The target is a Tat pathway signal sequence domain protein from Alphaproteobacteria, and the chain used here may be only one domain of it. The name refers to the twin-arginine translocation pathway, which carries folded proteins across a membrane.

Target sequence: MQARLIPATLTLLAATVSVAAAQETAADADPAMQAADATPALSVELNAMTPTEGACRLTFLVENRLGADLDKAVFETVLLTDEGIVDRLTLFDFRDLPQDRRRVRQFDLPNLDCGGLGQVLFNAADSCDGAGIAPGACMDALDLSSRTDVEMAG

The binder was a 70-residue minibinder.

Starting binder sequence: MDFRERSPGYLPQRLEGRVILLPKDARTAAELREAVRDYPPEDRELVERHIEEIARAREQGIYLLDRYRQ

Co-folded model of the target and the binder:
């Protein structure tokens, strides 16, 4: 009675688990793919409010995309309380704002409780100066935002 | 009438319920004091009482034009 011998070939198939390293698609610094937005804008973001002794420090992040340098940008503003009551009328001098550069501007407002501020209204540009800058450009292209619970409007 | 149309480079500053026109480009106490030297005496005294507060604000780029109190 013939026994059939099947030769077992020991083939170690090394399964190379190709861990395809998931190609890191983390955006590198500088996806300047932010659309070259053809629409002119002067972006003003209320970035932070910091209590100081006897004052509230407002931190603005500003970017001039008007297509030319601003030599001077001064805004007339109204500060309202969180109850909607007018607190004060204030000019903020943002100074020079070079084209397509981010700038941080900080202002320590005396006798202001940061927790009591509700809104900052941008009423008008007291100054909007630069070669190739029309007088109305700052207000017309104003793009207001806030990272805080304080509303920016204009 | 808008004072800015008649007096360019000046801003109204409310001090103790009175409005004083001060030049926008004066930032320091010394510059403010010089700017008001020909003002009426009571106006100069009013500005002097507040001059350090005004100067501290302007050196930051803050112009405190009016202050509403409750």
């Amino acid at each position: 009675m013939q026994a059939r011998l099947i030769p077992a070939t020991l083939t170690l198939l090394a399964a190379t688990v190709s861990v395809a390293a998931a190609q890191e698609t983390a955006a590198d610094a500088d996806p300047a793919m932010q659309a070259a937005d053809a629409t002119p804008a002067l972006s003003v973001e209320l970035n932070a409010m910091t209590p100081t002794e006897g004052a509230c420090r407002l931190t603005f992040l500003v970017e001039n995309r008007l297509g030319a340098d601003l030599d001077k940008a001064v805004f007339e503003t109204v500060l309202l309380t969180d109850e909607g009551i007018v607190d004060r009328l204030t000019l903020f001098d943002f100074r020079d704002l070079p084209q397509d550069r981010r700038r941080v501007r900080q202002f320590d407002l005396p006798n202001l409780d940061c927790g009591g501020l509700g809104q900052v209204l941008f009423n008008a540009a007291d100054s909007c100066d630069g070669a190739g800058i029309a007088p109305g450009a700052c207000m017309d292209a104003l793009d207001l935002s806030s990272r805080t619970d304080v509303e920016m409007a204009g | 009438m808008d004072f800015r149309e008649r007096s360019p480079g000046y801003l109204p500053q409310r001090l103790e319920g009175r409005v004083i026109l001060l030049p926008k480009d004066a930032r320091t106490a010394a510059e403010l004091r010089e700017a008001v030297r020909d003002y009426p005496p009571e106006d100069r005294e009013l500005v002097e009482r507040h001059i350090e507060e005004i100067a501290r604000a302007r050196e930051q780029g803050i112009y405190l034009l009016d202050r509403y109190r409750q």

The site was mostly the target's β-strands, with a few loop residues. Its greasy part comprised Leu89, Leu91, Phe92, Phe107, Leu109 and Pro110. Around these lay acidic residues (Asp87, Asp93, Asp108, Asp126) and basic ones (Arg57, Lys72, Arg88). The starting binder laid its third strand, residues 62 to 68, along target residues 87 to 91, pairing backbone to backbone. Its first strand added Leu11 against target Leu91, its second helix ended near Asp108, and Arg4 and Lys24 faced target acids.

Structures and outcomes alike were computed; the verdicts reflect how good each interface was predicted to look, and no experiment stands behind them. Each mutant was built on the best design so far, called the template.

### p.Gly61Lys

With the p.Gly61Lys substitution, the binder was predicted to hold the target far less firmly, so the starting design remained the template. Gly61 sat in the loop before strand 3, its backbone hydrogen-bonded to the backbone of target Asp93. With lysine there, the model found no dependable placement for the binder. A long side chain probably had no room where glycine had none, and its charge, opposite to that of Asp93, did not compensate.

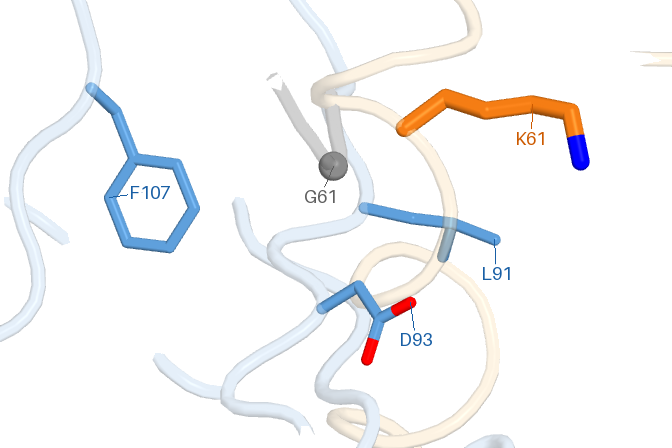
Close-up of p.Gly61Lys laid onto the earlier design's pose, with the old side chain in gray, the new one in orange and target residues Leu91, Asp93 and Phe107 in blue. Dashes in these pictures mark polar contacts in a single prediction; only those that persist from model to model count as bonds in the text.

### p.Arg4Ile

The p.Arg4Ile variant showed a large predicted loss of affinity, and the template stayed as it was. Arg4, in the binder's N-terminal loop, had formed salt bridges with target Glu76 and Asp126. Isoleucine cannot pair with either acid, and the mutant's pose was not reliable. A greasy side chain probably suited this acidic corner poorly, though the contacts alone do not show why the drop was so large.

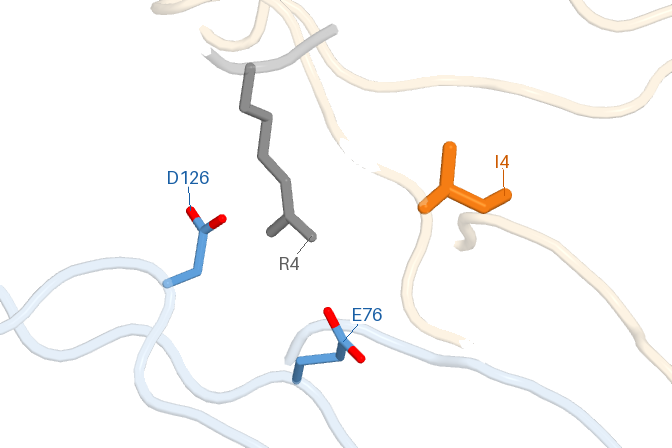
Close-up of p.Arg4Ile laid onto the earlier design's pose, with target residues Glu76 and Asp126.

### p.Gly61Tyr

Following the p.Gly61Tyr substitution, binding to the target was predicted to be greatly reduced, and the template was kept. This was the same loop glycine, with its backbone bond to target Asp93. Tyrosine is uncharged and aromatic, quite unlike lysine, yet the model again could not settle the binder on the site. What the two replacements share is bulk, which is the likelier problem here.

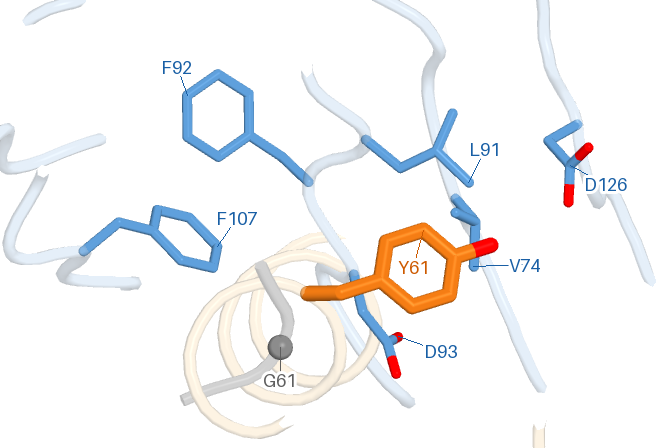
Close-up of p.Gly61Tyr laid onto the earlier design's pose, with target residues Val74, Leu91, Phe92, Asp93, Phe107 and Asp126.

### p.Gln60Ser

Introducing p.Gln60Ser into the binder was predicted to raise its affinity for the target, and this mutant became the new template. Gln60, at the end of helix 2, had rested against target Asp108 and hydrogen-bonded to its backbone through the side chain. Serine kept both contacts and also touched Phe107. Elsewhere, binder Glu53 now met target Pro110 and hydrogen-bonded to Asn111. The smaller polar side chain possibly allowed a closer fit.

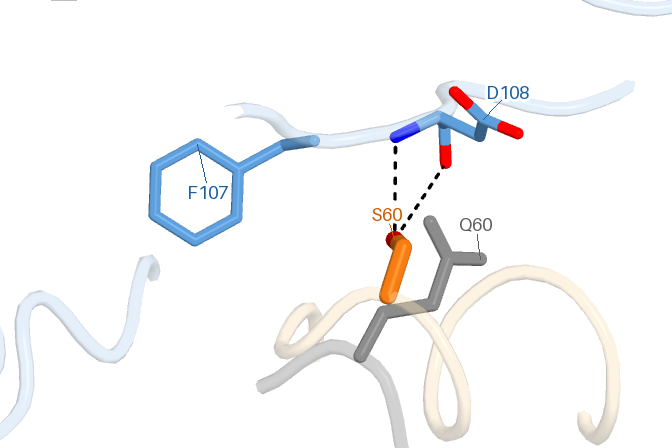
Close-up of p.Gln60Ser, with target residues Phe107 and Asp108.

### p.Arg56Ala

With the p.Arg56Ala substitution, the binder was predicted to hold the target less firmly, and the p.Gln60Ser design stayed the template. Arg56, on helix 2, had made a salt bridge with target Asp108, hydrogen bonds to Thr52 and to the backbone of Glu53, and contact with Pro110. Alanine kept none of these. Binder Ile62 gained contact with Asp108, but that probably could not replace the lost charge and polar bonds.

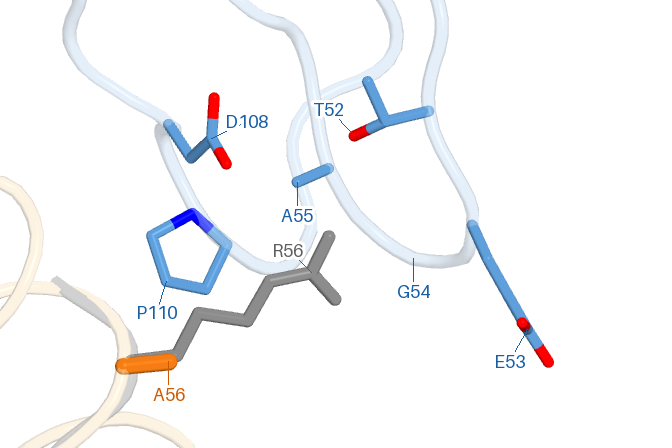
Close-up of p.Arg56Ala, with target residues Thr52, Glu53, Gly54, Ala55, Asp108 and Pro110.

### p.Tyr68Pro

The p.Tyr68Pro variant showed a large predicted loss of affinity and was not carried forward. Tyr68, near the end of strand 3, had covered target Val86, Asp87 and Arg88, while its backbone bonded to that of Asp87. Proline has neither the aromatic ring nor a backbone N–H, so both packing and strand pairing probably suffered. The model gave no trustworthy pose for the mutant.

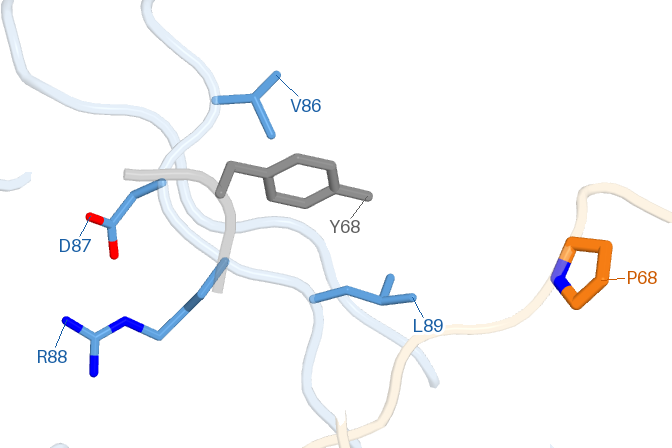
Close-up of p.Tyr68Pro laid onto the earlier design's pose, with target residues Val86, Asp87, Arg88 and Leu89.

### p.Leu65Thr

Following the p.Leu65Thr substitution, binding to the target was predicted to be greatly reduced, and the template did not change. Leu65, in the middle of strand 3, had packed against target Leu89 and Leu91, with its backbone paired to that of Leu89. Threonine is smaller and more polar, so it probably offered too little greasy surface to this pair of leucines. The mutant's placement was uncertain.

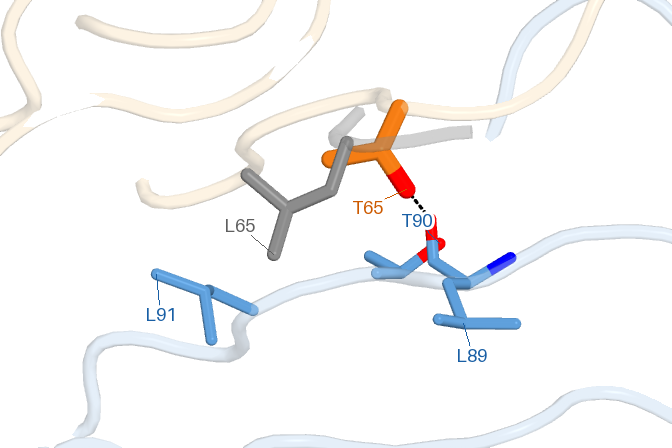
Close-up of p.Leu65Thr, with target residues Leu89, Thr90 and Leu91.

### p.Ile62Val

Introducing p.Ile62Val into the binder was predicted to raise its affinity for the target, and the mutant became the template. Ile62, at the start of strand 3, had packed against target Thr90, Phe92, Phe107 and Leu109. Valine kept the first three and lost Leu109, while binder Arg56 came near the like-charged Arg57. These contacts do not explain the gain; a slightly smaller greasy side chain may simply have fitted better.

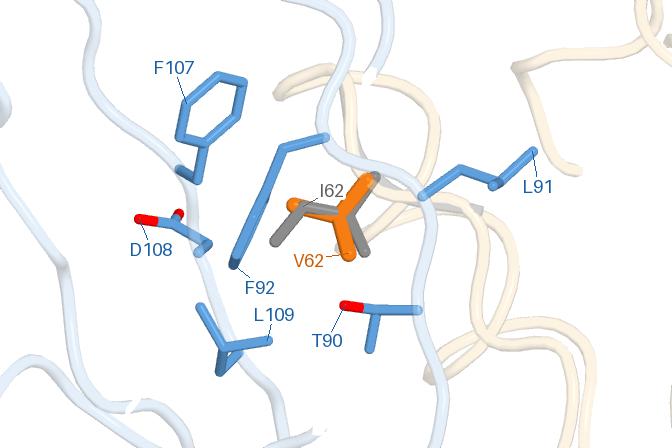
Close-up of p.Ile62Val, with target residues Thr90, Leu91, Phe92, Phe107, Asp108 and Leu109.

### p.Tyr68Arg

With the p.Tyr68Arg substitution, the binder was predicted to hold the target far less firmly, leaving the p.Ile62Val design as the template. Tyr68 had again covered target Val86, Asp87 and Arg88 and paired with the Asp87 backbone. Arginine kept only a marginal contact with Asp87, despite its opposite charge. As with proline, the aromatic ring was gone, and its loss probably mattered.

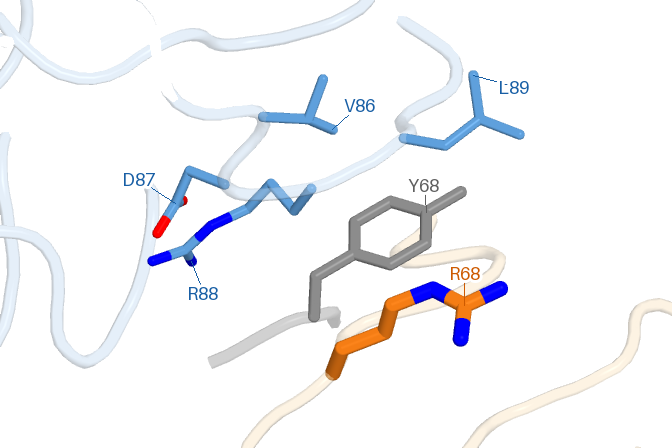
Close-up of p.Tyr68Arg, with target residues Val86, Asp87, Arg88 and Leu89.

### p.Leu11Phe with p.Arg56Val

The variant carrying p.Leu11Phe and p.Arg56Val showed a large predicted loss of affinity, and the template was retained. Phe11, on strand 1, still packed against target Leu91, as leucine had. Val56 kept only a slight touch on Asp108, losing the salt bridge and the hydrogen bonds to Thr52 and the Glu53 backbone. Arg56 had already proved costly to replace with alanine, so its loss probably contributed, but this pair cannot divide the blame.

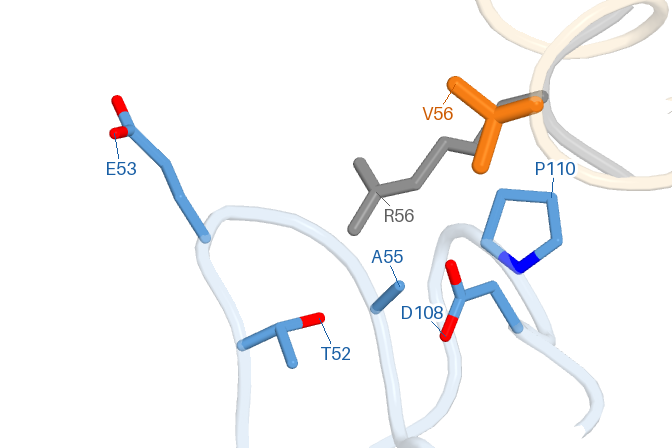
Close-up of p.Arg56Val, with target residues Thr52, Glu53, Ala55, Asp108 and Pro110.

### p.Arg4Gly

Following the p.Arg4Gly substitution, binding to the target was predicted to be essentially unaltered, and the template was kept. Arg4 now bridged only target Asp126, and glycine made no lasting contact. Losing this surface charge seemed to cost little. The earlier harm from isoleucine therefore probably owed more to its greasy character than to the missing salt bridge, although the two mutants had different templates.

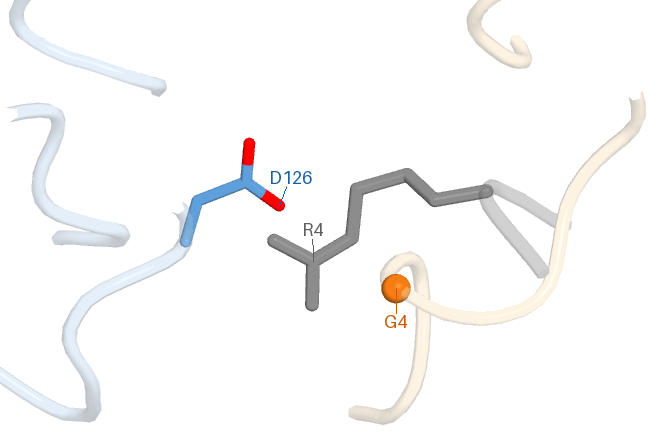
Close-up of p.Arg4Gly, with the old binder laid onto the new pose and target residue Asp126.

### p.Ala57Pro with p.Tyr68Arg

Introducing p.Ala57Pro and p.Tyr68Arg together into the binder was predicted to lower its affinity for the target greatly, so the template stood. Ala57, on helix 2, had touched target Pro110, and Tyr68 had its usual contacts with Val86, Asp87 and Arg88. The model could not place the mutant dependably. On this same template p.Tyr68Arg alone had brought a large loss, so the effect of proline at 57 remains unknown.

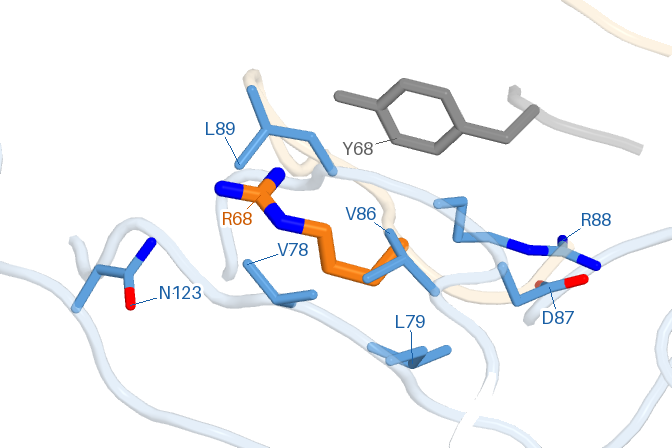
Close-up of p.Tyr68Arg laid onto the earlier design's pose, with target residues Val78, Leu79, Val86, Asp87, Arg88, Leu89 and Asn123.

### p.Arg67Glu

With the p.Arg67Glu substitution, the binder was predicted to hold the target less firmly, and the mutant was set aside. Arg67, on strand 3, had lain against target Arg88 despite their like charges. Glutamate has the opposite charge, yet it formed no lasting contact, and neighboring Tyr68 lost its packing on Asp87. The shorter side chain probably gave up useful surface without gaining a salt bridge.

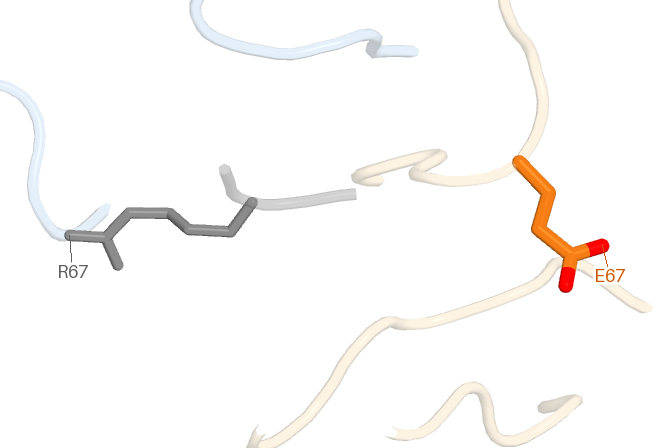
Close-up of p.Arg67Glu, with the old binder laid onto the new pose and no target residue close enough to be drawn.

### p.Ala29Glu with p.Ala30Glu

The variant carrying p.Ala29Glu and p.Ala30Glu showed a predicted gain in affinity and became the template. Both positions lay on helix 1, where neither the alanines nor the glutamates touched the target. The contacts therefore do not explain the improvement, and since the two substitutions came together, neither can be credited alone.

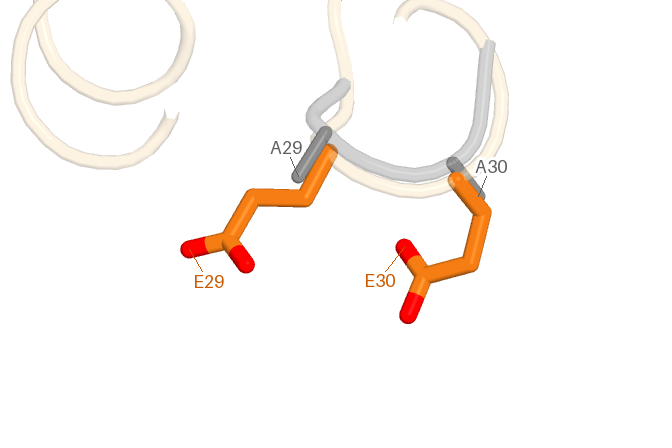
Close-up of p.Ala29Glu and p.Ala30Glu, with no target residue close enough to be drawn.

### p.Leu11Phe

Following the p.Leu11Phe substitution, binding to the target was predicted to be greatly reduced, and the double-glutamate design remained the template. Leu11 had packed against target Leu91. Phenylalanine is also greasy but larger and aromatic, and it probably fitted less well there; the pose could not be trusted. Made alone this time, the change suggests that Phe11 also hurt the earlier pair with p.Arg56Val.

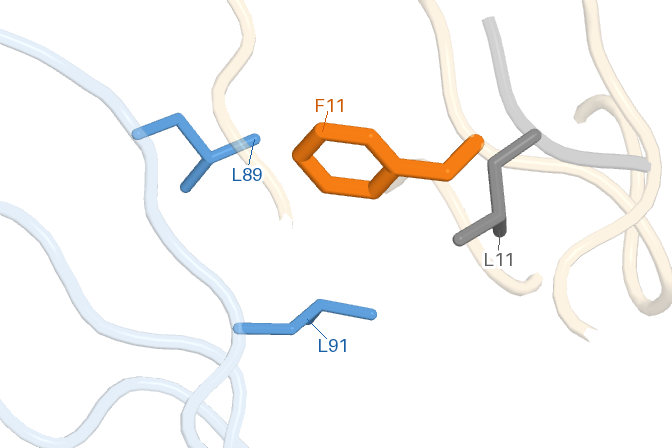
Close-up of p.Leu11Phe, with target residues Leu89 and Leu91.

### p.Leu11Phe with p.Gln13Val

Introducing p.Leu11Phe and p.Gln13Val together into the binder was predicted to lower its affinity for the target greatly, and the template was unchanged. Gln13, also on strand 1, had made no lasting target contact, and the mutant had no reliable pose. Phe11 alone had just brought a large loss on this template, so valine at 13 evidently did not rescue it; its own effect is unknown.

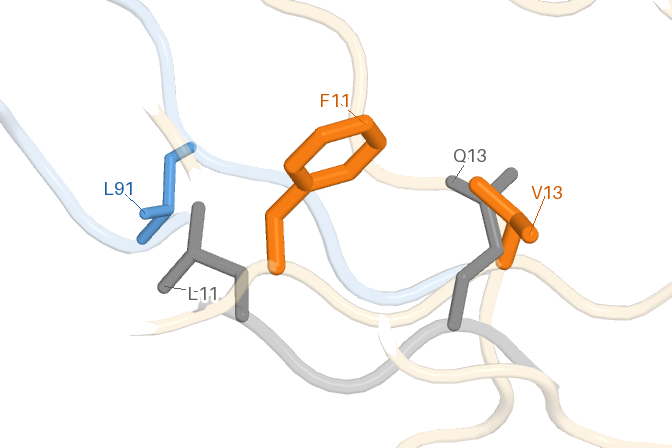
Close-up of p.Leu11Phe and p.Gln13Val laid onto the earlier design's pose, with target residue Leu91.

### The final design

The best design overall was the one carrying p.Gln60Ser, p.Ile62Val, p.Ala29Glu and p.Ala30Glu. It was predicted to bind far better than the start, with a confidently modelled interface. In it, Val62 touched target Leu109 as well as Thr90, Phe92 and Phe107.

Final binder sequence: MDFRERSPGYLPQRLEGRVILLPKDARTEEELREAVRDYPPEDRELVERHIEEIARARESGVYLLDRYRQ

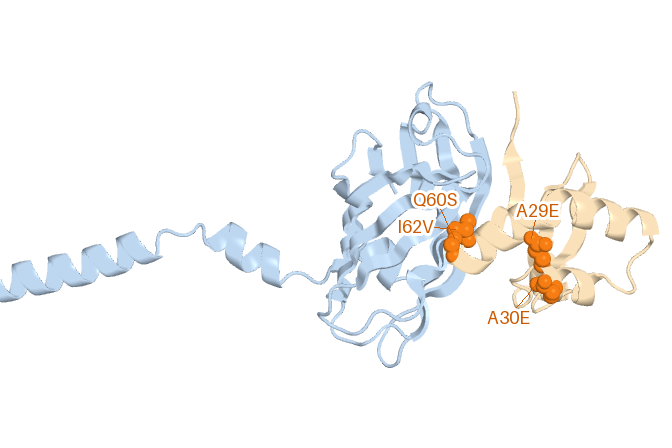
The whole final complex, with the target in pale blue, the binder in pale orange and the side chains that differ from the start as orange spheres.

### What this target wants from a binder

The predictions favor a strand laid along target residues 87 to 91, with greasy side chains facing its leucines and phenylalanines. Leucine suits position 65, where threonine failed badly, and position 11, where phenylalanine did. A compact valine suits position 62. Position 68 wants tyrosine: proline and arginine both cost heavily.

Beside the strand, position 61 should stay glycine, since both larger side chains were predicted to be very harmful. Position 60 favors a small polar serine by Asp108. Position 56 wants arginine for Asp108, Thr52 and the Glu53 backbone; alanine weakened binding, while valine was tested only alongside Phe11. Arginine also beat glutamate at 67, despite facing Arg88.

Position 4 is more forgiving: glycine matched arginine, but isoleucine is best avoided. Glutamates at 29 and 30 helped as a pair, for reasons the contacts do not reveal.